The starting design is a nanobody that sits against an ABM domain-containing protein, with its CDR1 and CDR2 loops making most of the contact.

Starting nanobody: EVQLVESGGGVVQPGRSLRLSCAASGFTLSRYYMHWVRQAPGKGLEWIGNILLFGDLDYNPSLKSLVTISRDDSTNTLYLQMNSLRAEDTAIYYCARVAGQSRDIDDRGSGSWGKGTLVTVSS

Target: MKPITMIVINWVKPGCEVEYRRWAEPVLDAMRHEPTFISTILHQDDEDSTRFMLYETWADRNDFFDIQMKKSYRLEYERILPGLLRAPREITFFEALRADFNFYT

Predicted starting complex, target first:
């Protein structure tokens, strides 16, 4: 297995922020149960509330492209998403070299 | 071995349309940002647009009304449709696999590039 990490930026149209999350969050809820899922963090830009970022990692690069991107629970989201965006979605792929997490309260 | 082969160039009259092809081998086209870039005589590289994943498209705003990028995943082929061609569209047209969604492609030193196909718009 070769992992894949990505940063996904969605440039949401002004006024569509709530609708974007209503479409996106059910996909996030479903995908977290996939065997190859590792993590995702959904971010909102603190200077531009219309700009959202997903920091996302999967355990298996081929599974991601060949299987996960084709899951039925993504189909309607992918059909709707372009209409919610003011610019093309940006996706950048990365290899993780180091990960450090702290979950203190 | 990653290879990109452009075709479909030639001499065409102003106002006509032309479709360029880019045959890719050694990788799955849809897994990467794929770009069309052109270079007019005596000019630098000009980014035309790119395509990724579900067909996510991004275009140079100055060319958006003239061009359409598409992809056939079954043949691993990238296309550029150009309409209403003008003399200033005369250029070598390249397809390229360059990391990310960069619109600032300023040389051919990074990524994988085809050899280009010449389009001459002339009466």
């Amino acid at each position: 297995m070769k992992p894949i990490t990505m940063i996904v930026i969605n440039w949401v149209k002004p006024g569509c922020e709530v609708e974007y999350r209503r479409w996106a969050e059910p996909v996030l809820d479903a995908m977290r149960h996939e065997p190859t899922f590792i993590s995702t963090i959904l971010h909102q830009d603190d200077e531009d509330s219309t700009r959202f970022m997903l920091y996302e990692t999967w355990a298996d690069r081929n599974d991601f492209f060949d299987i996960q991107m084709k899951k039925s629970y993504r189909l309607e989201y992918e059909r709707i998403l372009p209409g919610l965006l003011r610019a093309p979605r940006e996706i950048t792929f990365f290899e993780a070299l180091r990960a450090d997490f702290n979950f203190y309260t | 071995e990653v290879q990109l082969v452009e075709s479909g160039g030639g001499v065409v009259q102003p106002g006509r349309s032309l479709r360029l092809s880019c045959a890719a081998s050694g990788f799955t086209l849809s897994r990467y940002y794929m770009h069309w870039v052109r270079q007019a005589p005596g000019k630098g590289l000009e980014w035309i647009g790119n395509i990724l994943l579900f067909g996510d498209l991004d275009y140079n705003p100055s060319l958006k009304s003239l061009v359409t990028i598409s992809r056939d995943d079954s043949t691993n082929t990238l296309y550029l449709q150009m309409n209403s061609l003008r003399a200033e569209d005369t250029a070598i047209y390249y397809c390229a696999r360059v990391a990310g969604q960069s619109r600032d492609i300023d040389d051919r030193g990074s990524g994988s590039w085809g050899k280009g196909t010449l389009v001459t718009v002339s009466s």

All structures and binding outcomes here are computed rather than measured. Numbering is sequential along each chain and follows no antibody scheme.

In CDR1, Arg31 lies against target Phe65, hydrogen-bonds to Asn62 and forms a salt bridge with Asp66, but is also near the positive Arg61. Binder Tyr33 hydrogen-bonds to the backbone of target Ile91. In CDR2, Leu52 meets target Ile91, Leu53 covers target Phe65 and Met69, and Phe54 rests on target Met69 and Glu78. Binder Asp56 pairs with target Arg89, and Asp58 leans on target Pro88. CDR3 places Gln101 against target Glu90.

The first variant changes binder Phe54 to Val, removing the ring that rests on target Met69 and Glu78. The change is predicted to help binding. Valine only grazes those two residues and Arg89, so added contact does not explain the gain; a smaller side chain may simply fit more easily. This variant becomes the current lead.

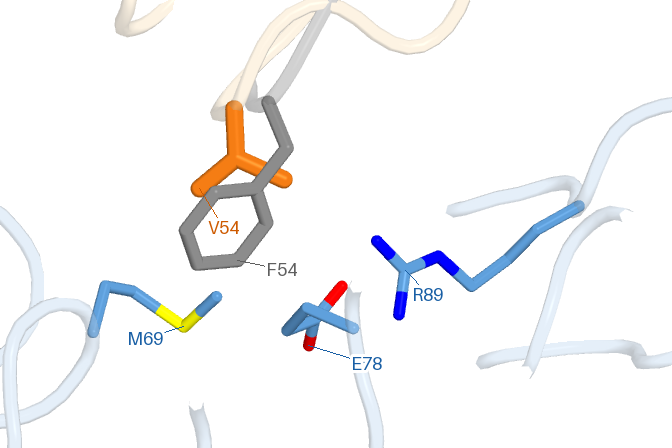
Binder Phe54 to Val beside target Met69, Glu78 and Arg89, with the old side chain gray, the new one orange and target residues blue. These views use one predicted model apiece and draw its polar contacts as dashes; a bond that most other predictions lack is treated as absent in the text.

Ala99 to Pro alters a CDR3 residue with no steady target contact. The predicted effect on binding is about nil. Proline makes no steady contact either, and the loop appears to tolerate its rigidity. The lead keeps Ala99.

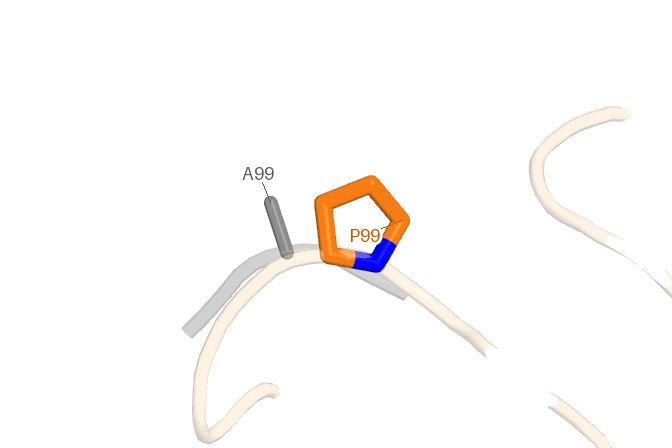
Binder Ala99 to Pro, with no target residue near enough to draw.

Arg31 to His comes with Ile105 to Val and Gly109 to Ser. The arginine sits among target Arg61, Asn62, Phe65 and Asp66, while the two CDR3 residues have no stable partners. Predicted binding improves greatly. His31 stays against Asn62 and Phe65, hydrogen-bonds to Asp66, and uses its backbone to bond with Arg61. Binder Tyr32 now meets target Arg61, and Val54 settles against target Glu78. Relief of charge repulsion is a likely reason, though the CDR3 mutations, still out of contact, are not tested separately. All three carry forward.

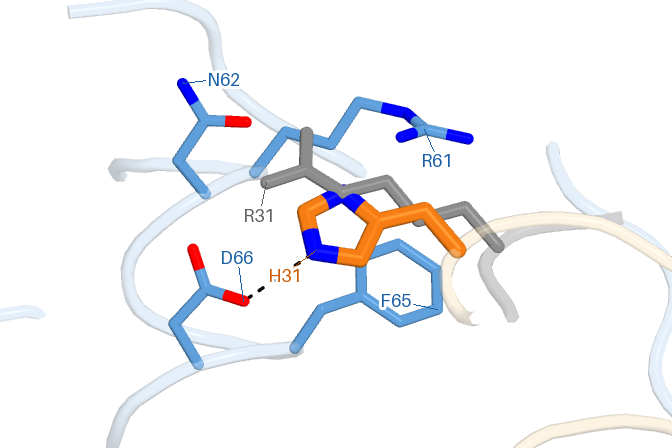
Binder Arg31 to His among target Arg61, Asn62, Phe65 and Asp66.

The next variant combines His31 to Tyr, Val54 to Phe and Leu57 to Ile. The histidine bonds to target Arg61 and Asp66, the valine contacts Met69 and Glu78, and the leucine brushes Pro88. Predicted affinity goes down sharply. The nanobody cannot be placed with confidence, so there are no new contacts to read. The two larger rings may crowd the target's helical surface.

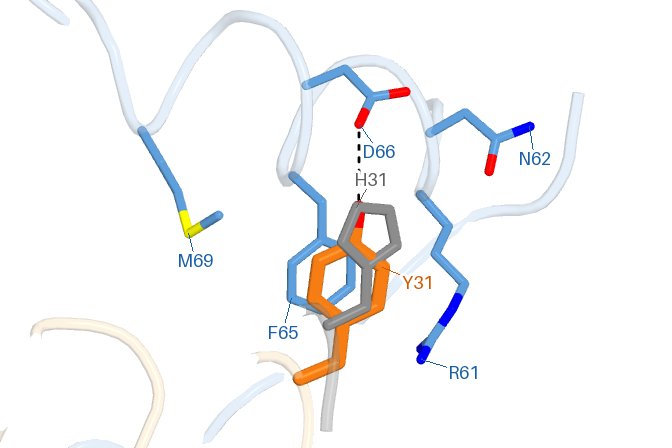
Binder His31 to Tyr with target Arg61, Asn62, Phe65, Asp66 and Met69.

Tyr33 to Val, Val54 to Trp and Gln101 to Tyr replace, respectively, the partners of the target's Ile91 backbone, its Met69 and Glu78, and its Glu90. Modelled binding strength seems far lower than for the current lead. No reliable complex emerges. Valine cannot supply tyrosine's side-chain hydrogen bond and tryptophan may be too bulky, but neither cause is isolated.

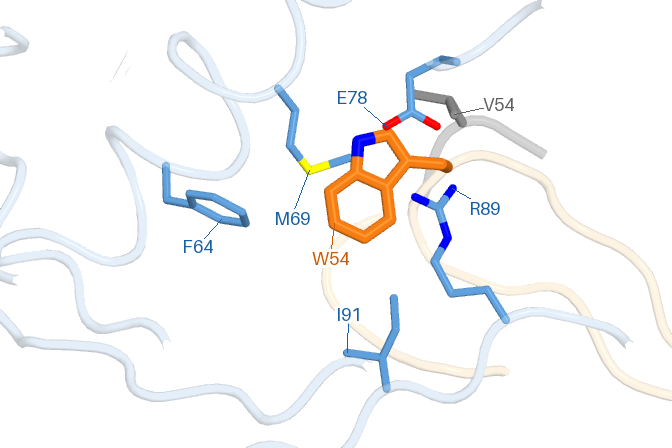
Binder Val54 to Trp with target Phe64, Met69, Glu78, Arg89 and Ile91.

Within CDR2, Leu53 to Ile joins Val54 to Ile and Asp56 to Gly. The leucine covers target Phe65, Met69 and Ile91, the valine meets Met69 and Glu78, and the aspartate pairs with Arg89. Compared with the current lead, the set is predicted to reduce affinity. Ile53 retains only target Phe65, while Ile54 reaches target Phe64, Met69 and Ile91 and makes a backbone hydrogen bond to Arg89. Gly56 holds nothing steadily. The new contacts apparently fail to repay the lost salt bridge and leucine packing.

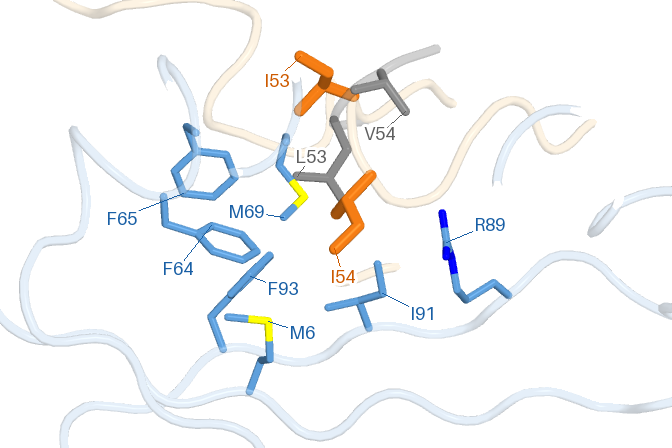
Binder Val54 to Ile and Leu53 to Ile, the old binder overlaid on the new pose, with target residues including Phe64, Phe65, Met69, Arg89 and Ile91.

Tyr32 to Leu, Tyr33 to His and Asp58 to Leu alter the residues touching target Arg61, Ile91 and Pro88, in that order. The changes are predicted to hurt binding badly. The binding orientation becomes uncertain. Losing both CDR1 tyrosines plausibly removes support, though the aspartate could matter too.

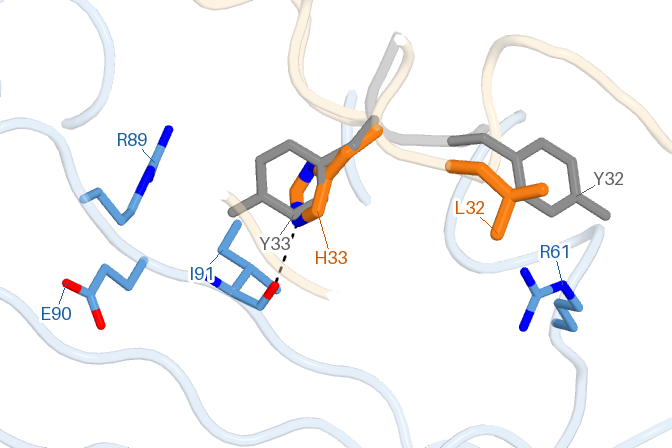
Binder Tyr33 to His and Tyr32 to Leu with target Arg61, Arg89, Glu90 and Ile91.

His31 to Tyr and Val54 to Phe return, now with Asp58 to His. The old residues contact the target around Asp66, Met69 and Pro88, respectively. The computed effect on binding is strongly unfavorable. Again no placement is trustworthy. Suspicion falls on the aromatic pair shared with the earlier variant, without singling out either member.

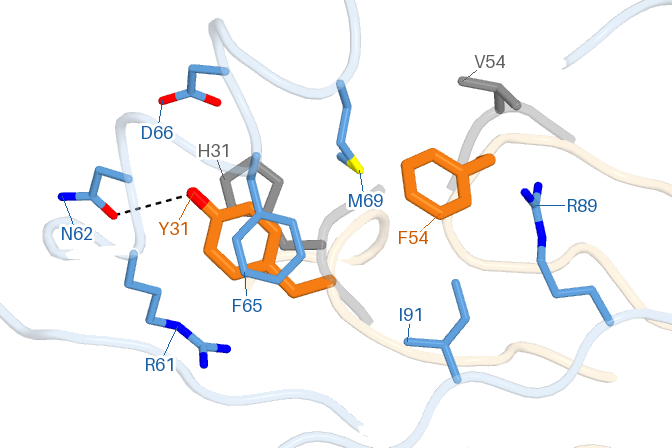
Binder His31 to Tyr and Val54 to Phe with target residues including Arg61, Phe65, Asp66 and Met69.

Val54 to Ala, Leu57 to Val and Asp58 to Gly all shorten CDR2 side chains. The first touches target Met69 and Glu78, and the others lie by Pro88. Predicted binding deteriorates. Ala54 has no steady partner, and Val57 and Gly58 only skim target Pro88, although binder Tyr33 gains packing against target Ile91. The trimmed loop probably covers too little surface.

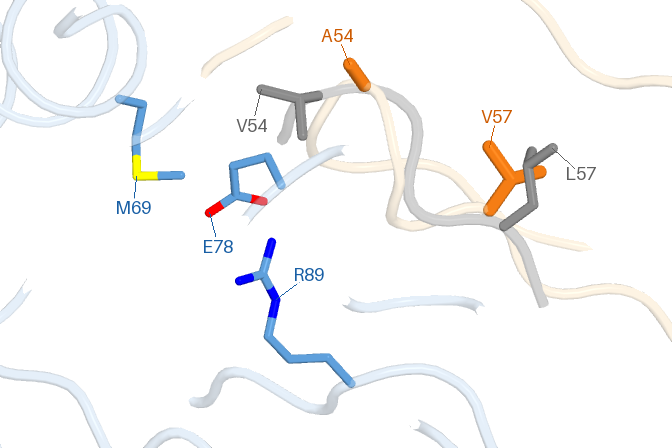
Binder Val54 to Ala and Leu57 to Val with target Met69, Glu78 and Arg89.

Ser30 to Gly accompanies Val54 to Thr and Gly100 to Lys. The serine grazes target Phe65, the valine meets Met69 and Glu78, and the glycine has no regular contact. Predicted affinity falls steeply. Gly30 still grazes target Phe65, Thr54 keeps only Met69, and Lys100 finds no partner. Binder Leu52 loses target Ile91, and Leu53 loses target Met69. A polar group at 54 may unsettle this hydrophobic cluster, or altered loop flexibility may be responsible.

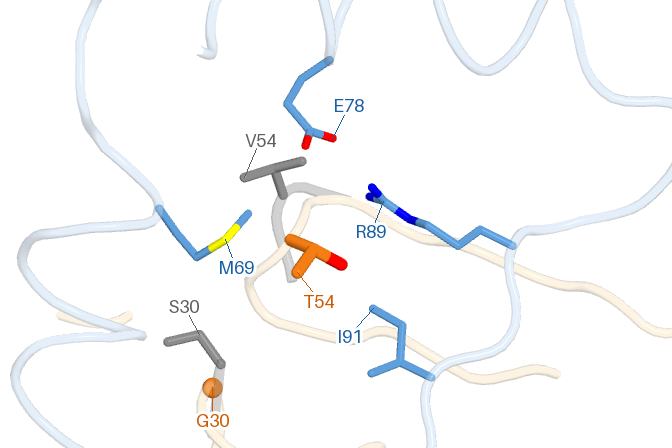
Binder Val54 to Thr and Ser30 to Gly with target Met69, Glu78, Arg89 and Ile91.

Leu53 to Phe and Val54 to Phe come with Ser102 to Gly. The CDR2 pair spans target Phe65, Met69, Glu78 and Ile91; the serine has no steady contact. Computed binding strength seems much lower than for the current lead. Yet Phe53 adds target Phe64 and Phe93, Phe54 adds target Arg89, and Gly102 stays uninvolved. The contacts do not explain the loss, though fitting both rings might strain the loop.

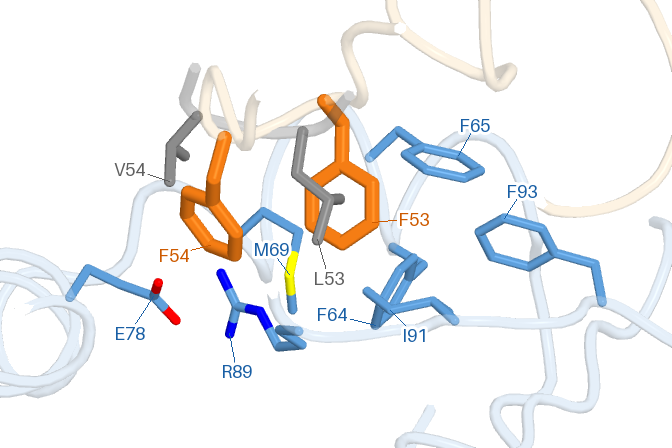
Binder Leu53 to Phe and Val54 to Phe with target Phe64, Phe65, Met69, Glu78, Arg89, Ile91 and Phe93.

Leu52 to Pro, on its own, replaces a side chain lying against target Ile91 and Phe93. It is predicted to reduce affinity greatly relative to the current lead. The complex has no dependable arrangement. Proline shortens the hydrophobic reach and restricts the backbone, which may distort CDR2.

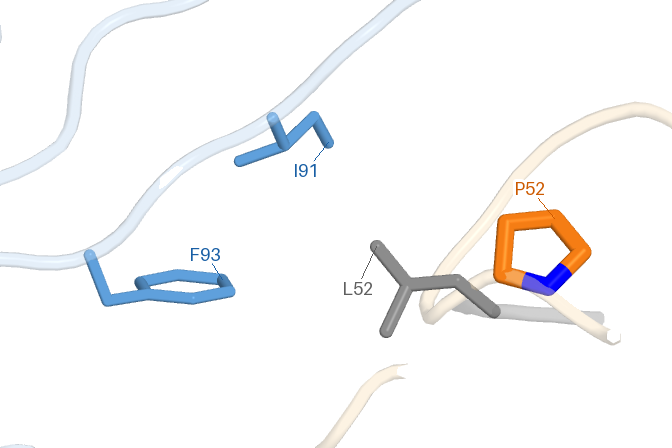
Binder Leu52 to Pro beside target Ile91 and Phe93.

Tyr33 to Asn, Leu53 to Phe and Gln101 to Tyr come next. The tyrosine bonds to the backbone of target Ile91, the leucine covers Phe65, Met69 and Ile91, and the glutamine meets Glu90. The combination is expected to hurt binding severely. Asn33 preserves the hydrogen bond and Phe53 again spreads onto target Phe64 and Phe93, but Tyr101 only brushes target Ile91 and Thr92. Binder Leu52 loses target Phe93, and Val54 trades target Glu78 for Ile91, suggesting that the larger ring displaces its neighbors.

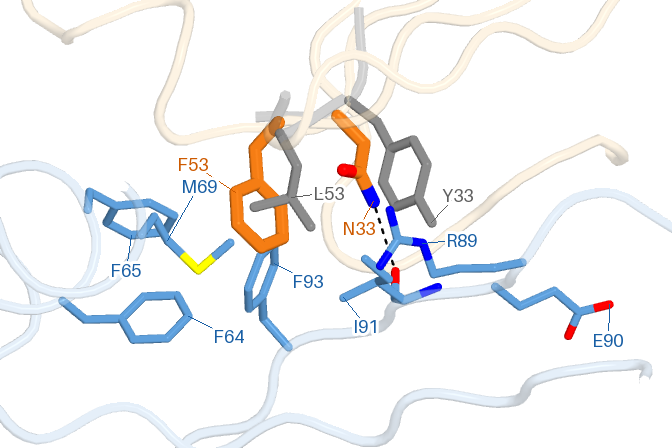
Binder Leu53 to Phe and Tyr33 to Asn with target residues including Phe64, Phe65, Met69, Ile91 and Phe93.

His31 to Ile is a single mutation at the residue that touches target Asn62 and Phe65 and bonds to Arg61 and Asp66. Its predicted effect is highly unfavorable. Isoleucine keeps the backbone bond to Arg61 and the Phe65 contact, but loses Asn62 and Asp66. Among other shifts, binder Val54 leaves target Glu78. Hydrophobic bulk seems a poor substitute for histidine's polar interactions.

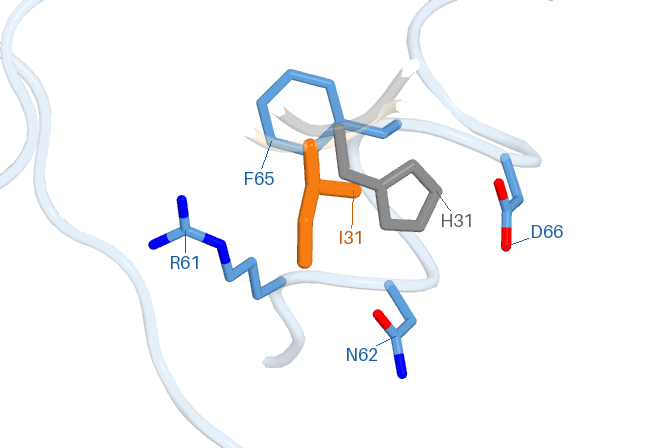
Binder His31 to Ile among target Arg61, Asn62, Phe65 and Asp66.

Leu52 to Ile is combined with Gly55 to Ser and Ala99 to Pro. Only the leucine has steady partners, target Ile91 and Phe93. Modelled binding improves. Ile52 keeps just Phe93, and Ser55 and Pro99 make no lasting contact. Binder Leu53 gains target Phe64 and His31 nestles against target Asp66, while Val54 loses target Glu78. Since Pro99 alone was neutral earlier, a subtle reshaping of CDR2 is the likelier cause, though no one mutation can be credited. All three enter the current lead.

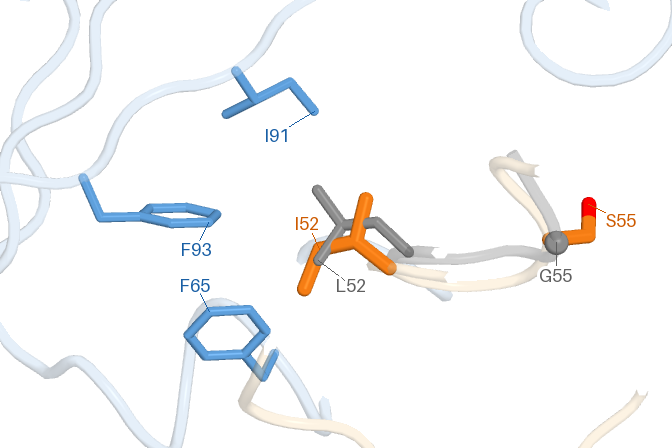
Binder Leu52 to Ile and Gly55 to Ser with target Phe65, Ile91 and Phe93.

Tyr32 to Ser, Leu57 to Ile and Gln101 to Tyr are made on this lead. The tyrosine rests on target Arg61, the leucine skims Pro88, and the glutamine meets Glu90 and bonds to the backbone of Arg89. Predicted affinity drops a long way. Ser32 and Ile57 have no steady contact, and Tyr101 retains target Glu90 without the hydrogen bond. Binder His31 also sits less snugly on target Asp66. Weakened support in both CDR1 and CDR3 probably contributes.

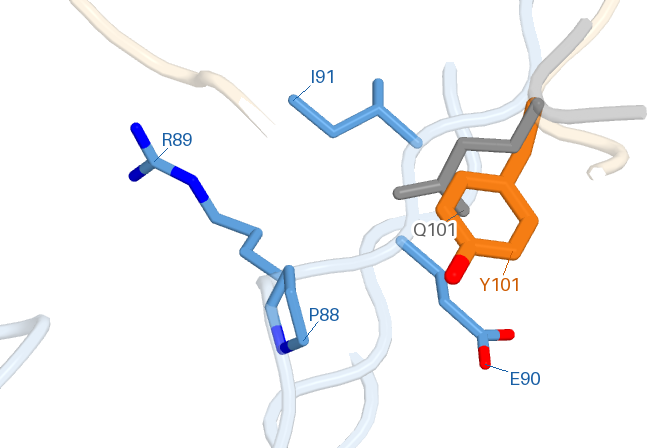
Binder Gln101 to Tyr with target Pro88, Arg89, Glu90 and Ile91.

Val54 to Ile, Asp56 to Ser and Leu57 to Asn change the residues that touch target Met69, pair with Arg89 and graze Pro88. Expected binding strength is far below that of the current lead. Ile54 and Asn57 make only glancing contacts, Ser56 makes no steady one, and binder Leu53 loses target Phe64. The missing salt bridge is a plausible cause, even though the aspartate's like-charge approach to target Glu78 disappears with it.

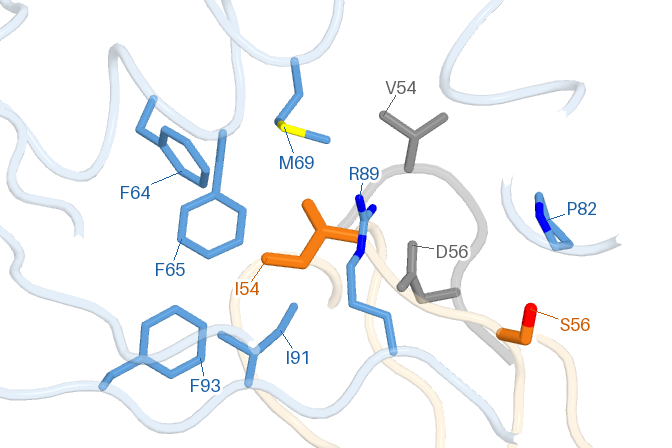
Binder Asp56 to Ser and Val54 to Ile with target residues including Phe64, Met69, Arg89 and Ile91.

His31 to Ala, Tyr32 to Asp and Asp56 to Gln replace the CDR1 pair engaging target Arg61, Asn62, Phe65 and Asp66, along with the partner of target Arg89. Against the current lead, they are predicted to cut affinity heavily. No convincing bound arrangement remains, perhaps because polar anchors in two loops go at once.

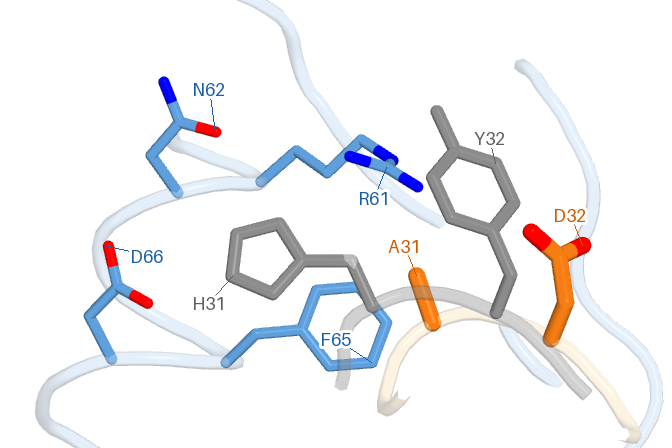
Binder His31 to Ala and Tyr32 to Asp with target Arg61, Asn62, Phe65 and Asp66.

Ser30 to Gly joins Leu53 to Asn and Gln101 to Met. The serine brushes target Phe65 and Asp66, the leucine covers Phe64, Phe65, Met69 and Ile91, and the glutamine engages Arg89 and Glu90. The changes are predicted to hurt binding greatly. Asn53 only grazes target Met69 and Arg89, and binder Val54 loses Met69. Met101 lies against target Pro88 and Glu90 without a hydrogen bond. A new bond from binder Ser55 to target Glu78 apparently cannot offset the lost hydrophobic packing.

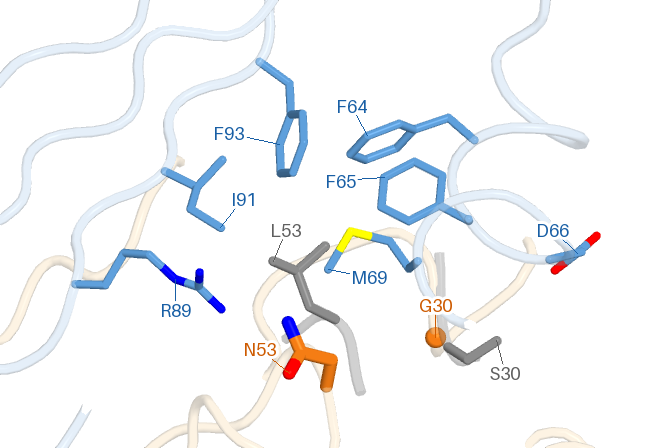
Binder Leu53 to Asn and Ser30 to Gly with target residues including Phe64, Phe65, Asp66, Met69 and Ile91.

The best design overall carries Arg31 to His, Leu52 to Ile, Phe54 to Val, Gly55 to Ser, Ala99 to Pro, Ile105 to Val and Gly109 to Ser. Its interface is confidently modelled, and it is predicted to bind far better than the start.

Final nanobody: EVQLVESGGGVVQPGRSLRLSCAASGFTLSHYYMHWVRQAPGKGLEWIGNIILVSDLDYNPSLKSLVTISRDDSTNTLYLQMNSLRAEDTAIYYCARVPGQSRDVDDRSSGSWGKGTLVTVSS

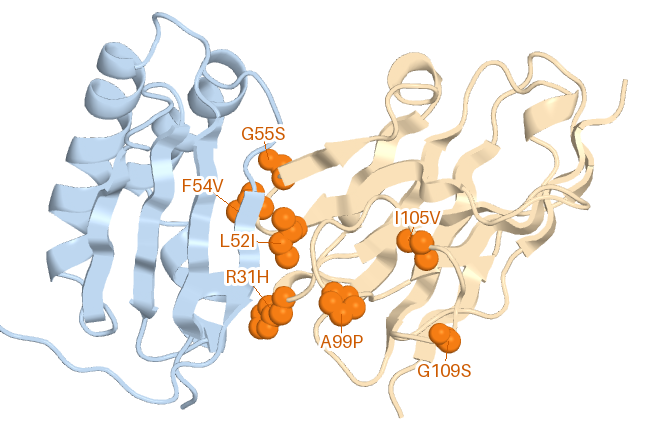
The whole final complex, with the target pale blue, the binder pale orange and side chains that differ from the start as orange spheres.

Against this target, the predictions favor a hydrophobic center of moderately sized side chains surrounded by polar contacts. Binder Leu53 covers target Phe64, Phe65, Met69 and Ile91, flanked by an aliphatic residue at 52 against target Phe93 and a compact valine at 54 against target Met69. At binder position 31, they favor histidine, which can hydrogen-bond to target Asn62 and Asp66 without holding a full positive charge beside Arg61.

They also favor keeping binder Tyr32 on target Arg61, Asp56 paired with target Arg89, and Asp58 by target Pro88, with Tyr33 and Gln101 bonding to the target backbone at Ile91 and Arg89. The evidence for these five, as for Leu53, comes only from combined mutations.

The clearest things to avoid are proline at 52 and isoleucine at 31. Variants with an aromatic or polar residue at 53 or 54 also fare worse, although only phenylalanine against valine at 54 is compared in isolation. Touching more of the target does not by itself improve predicted binding.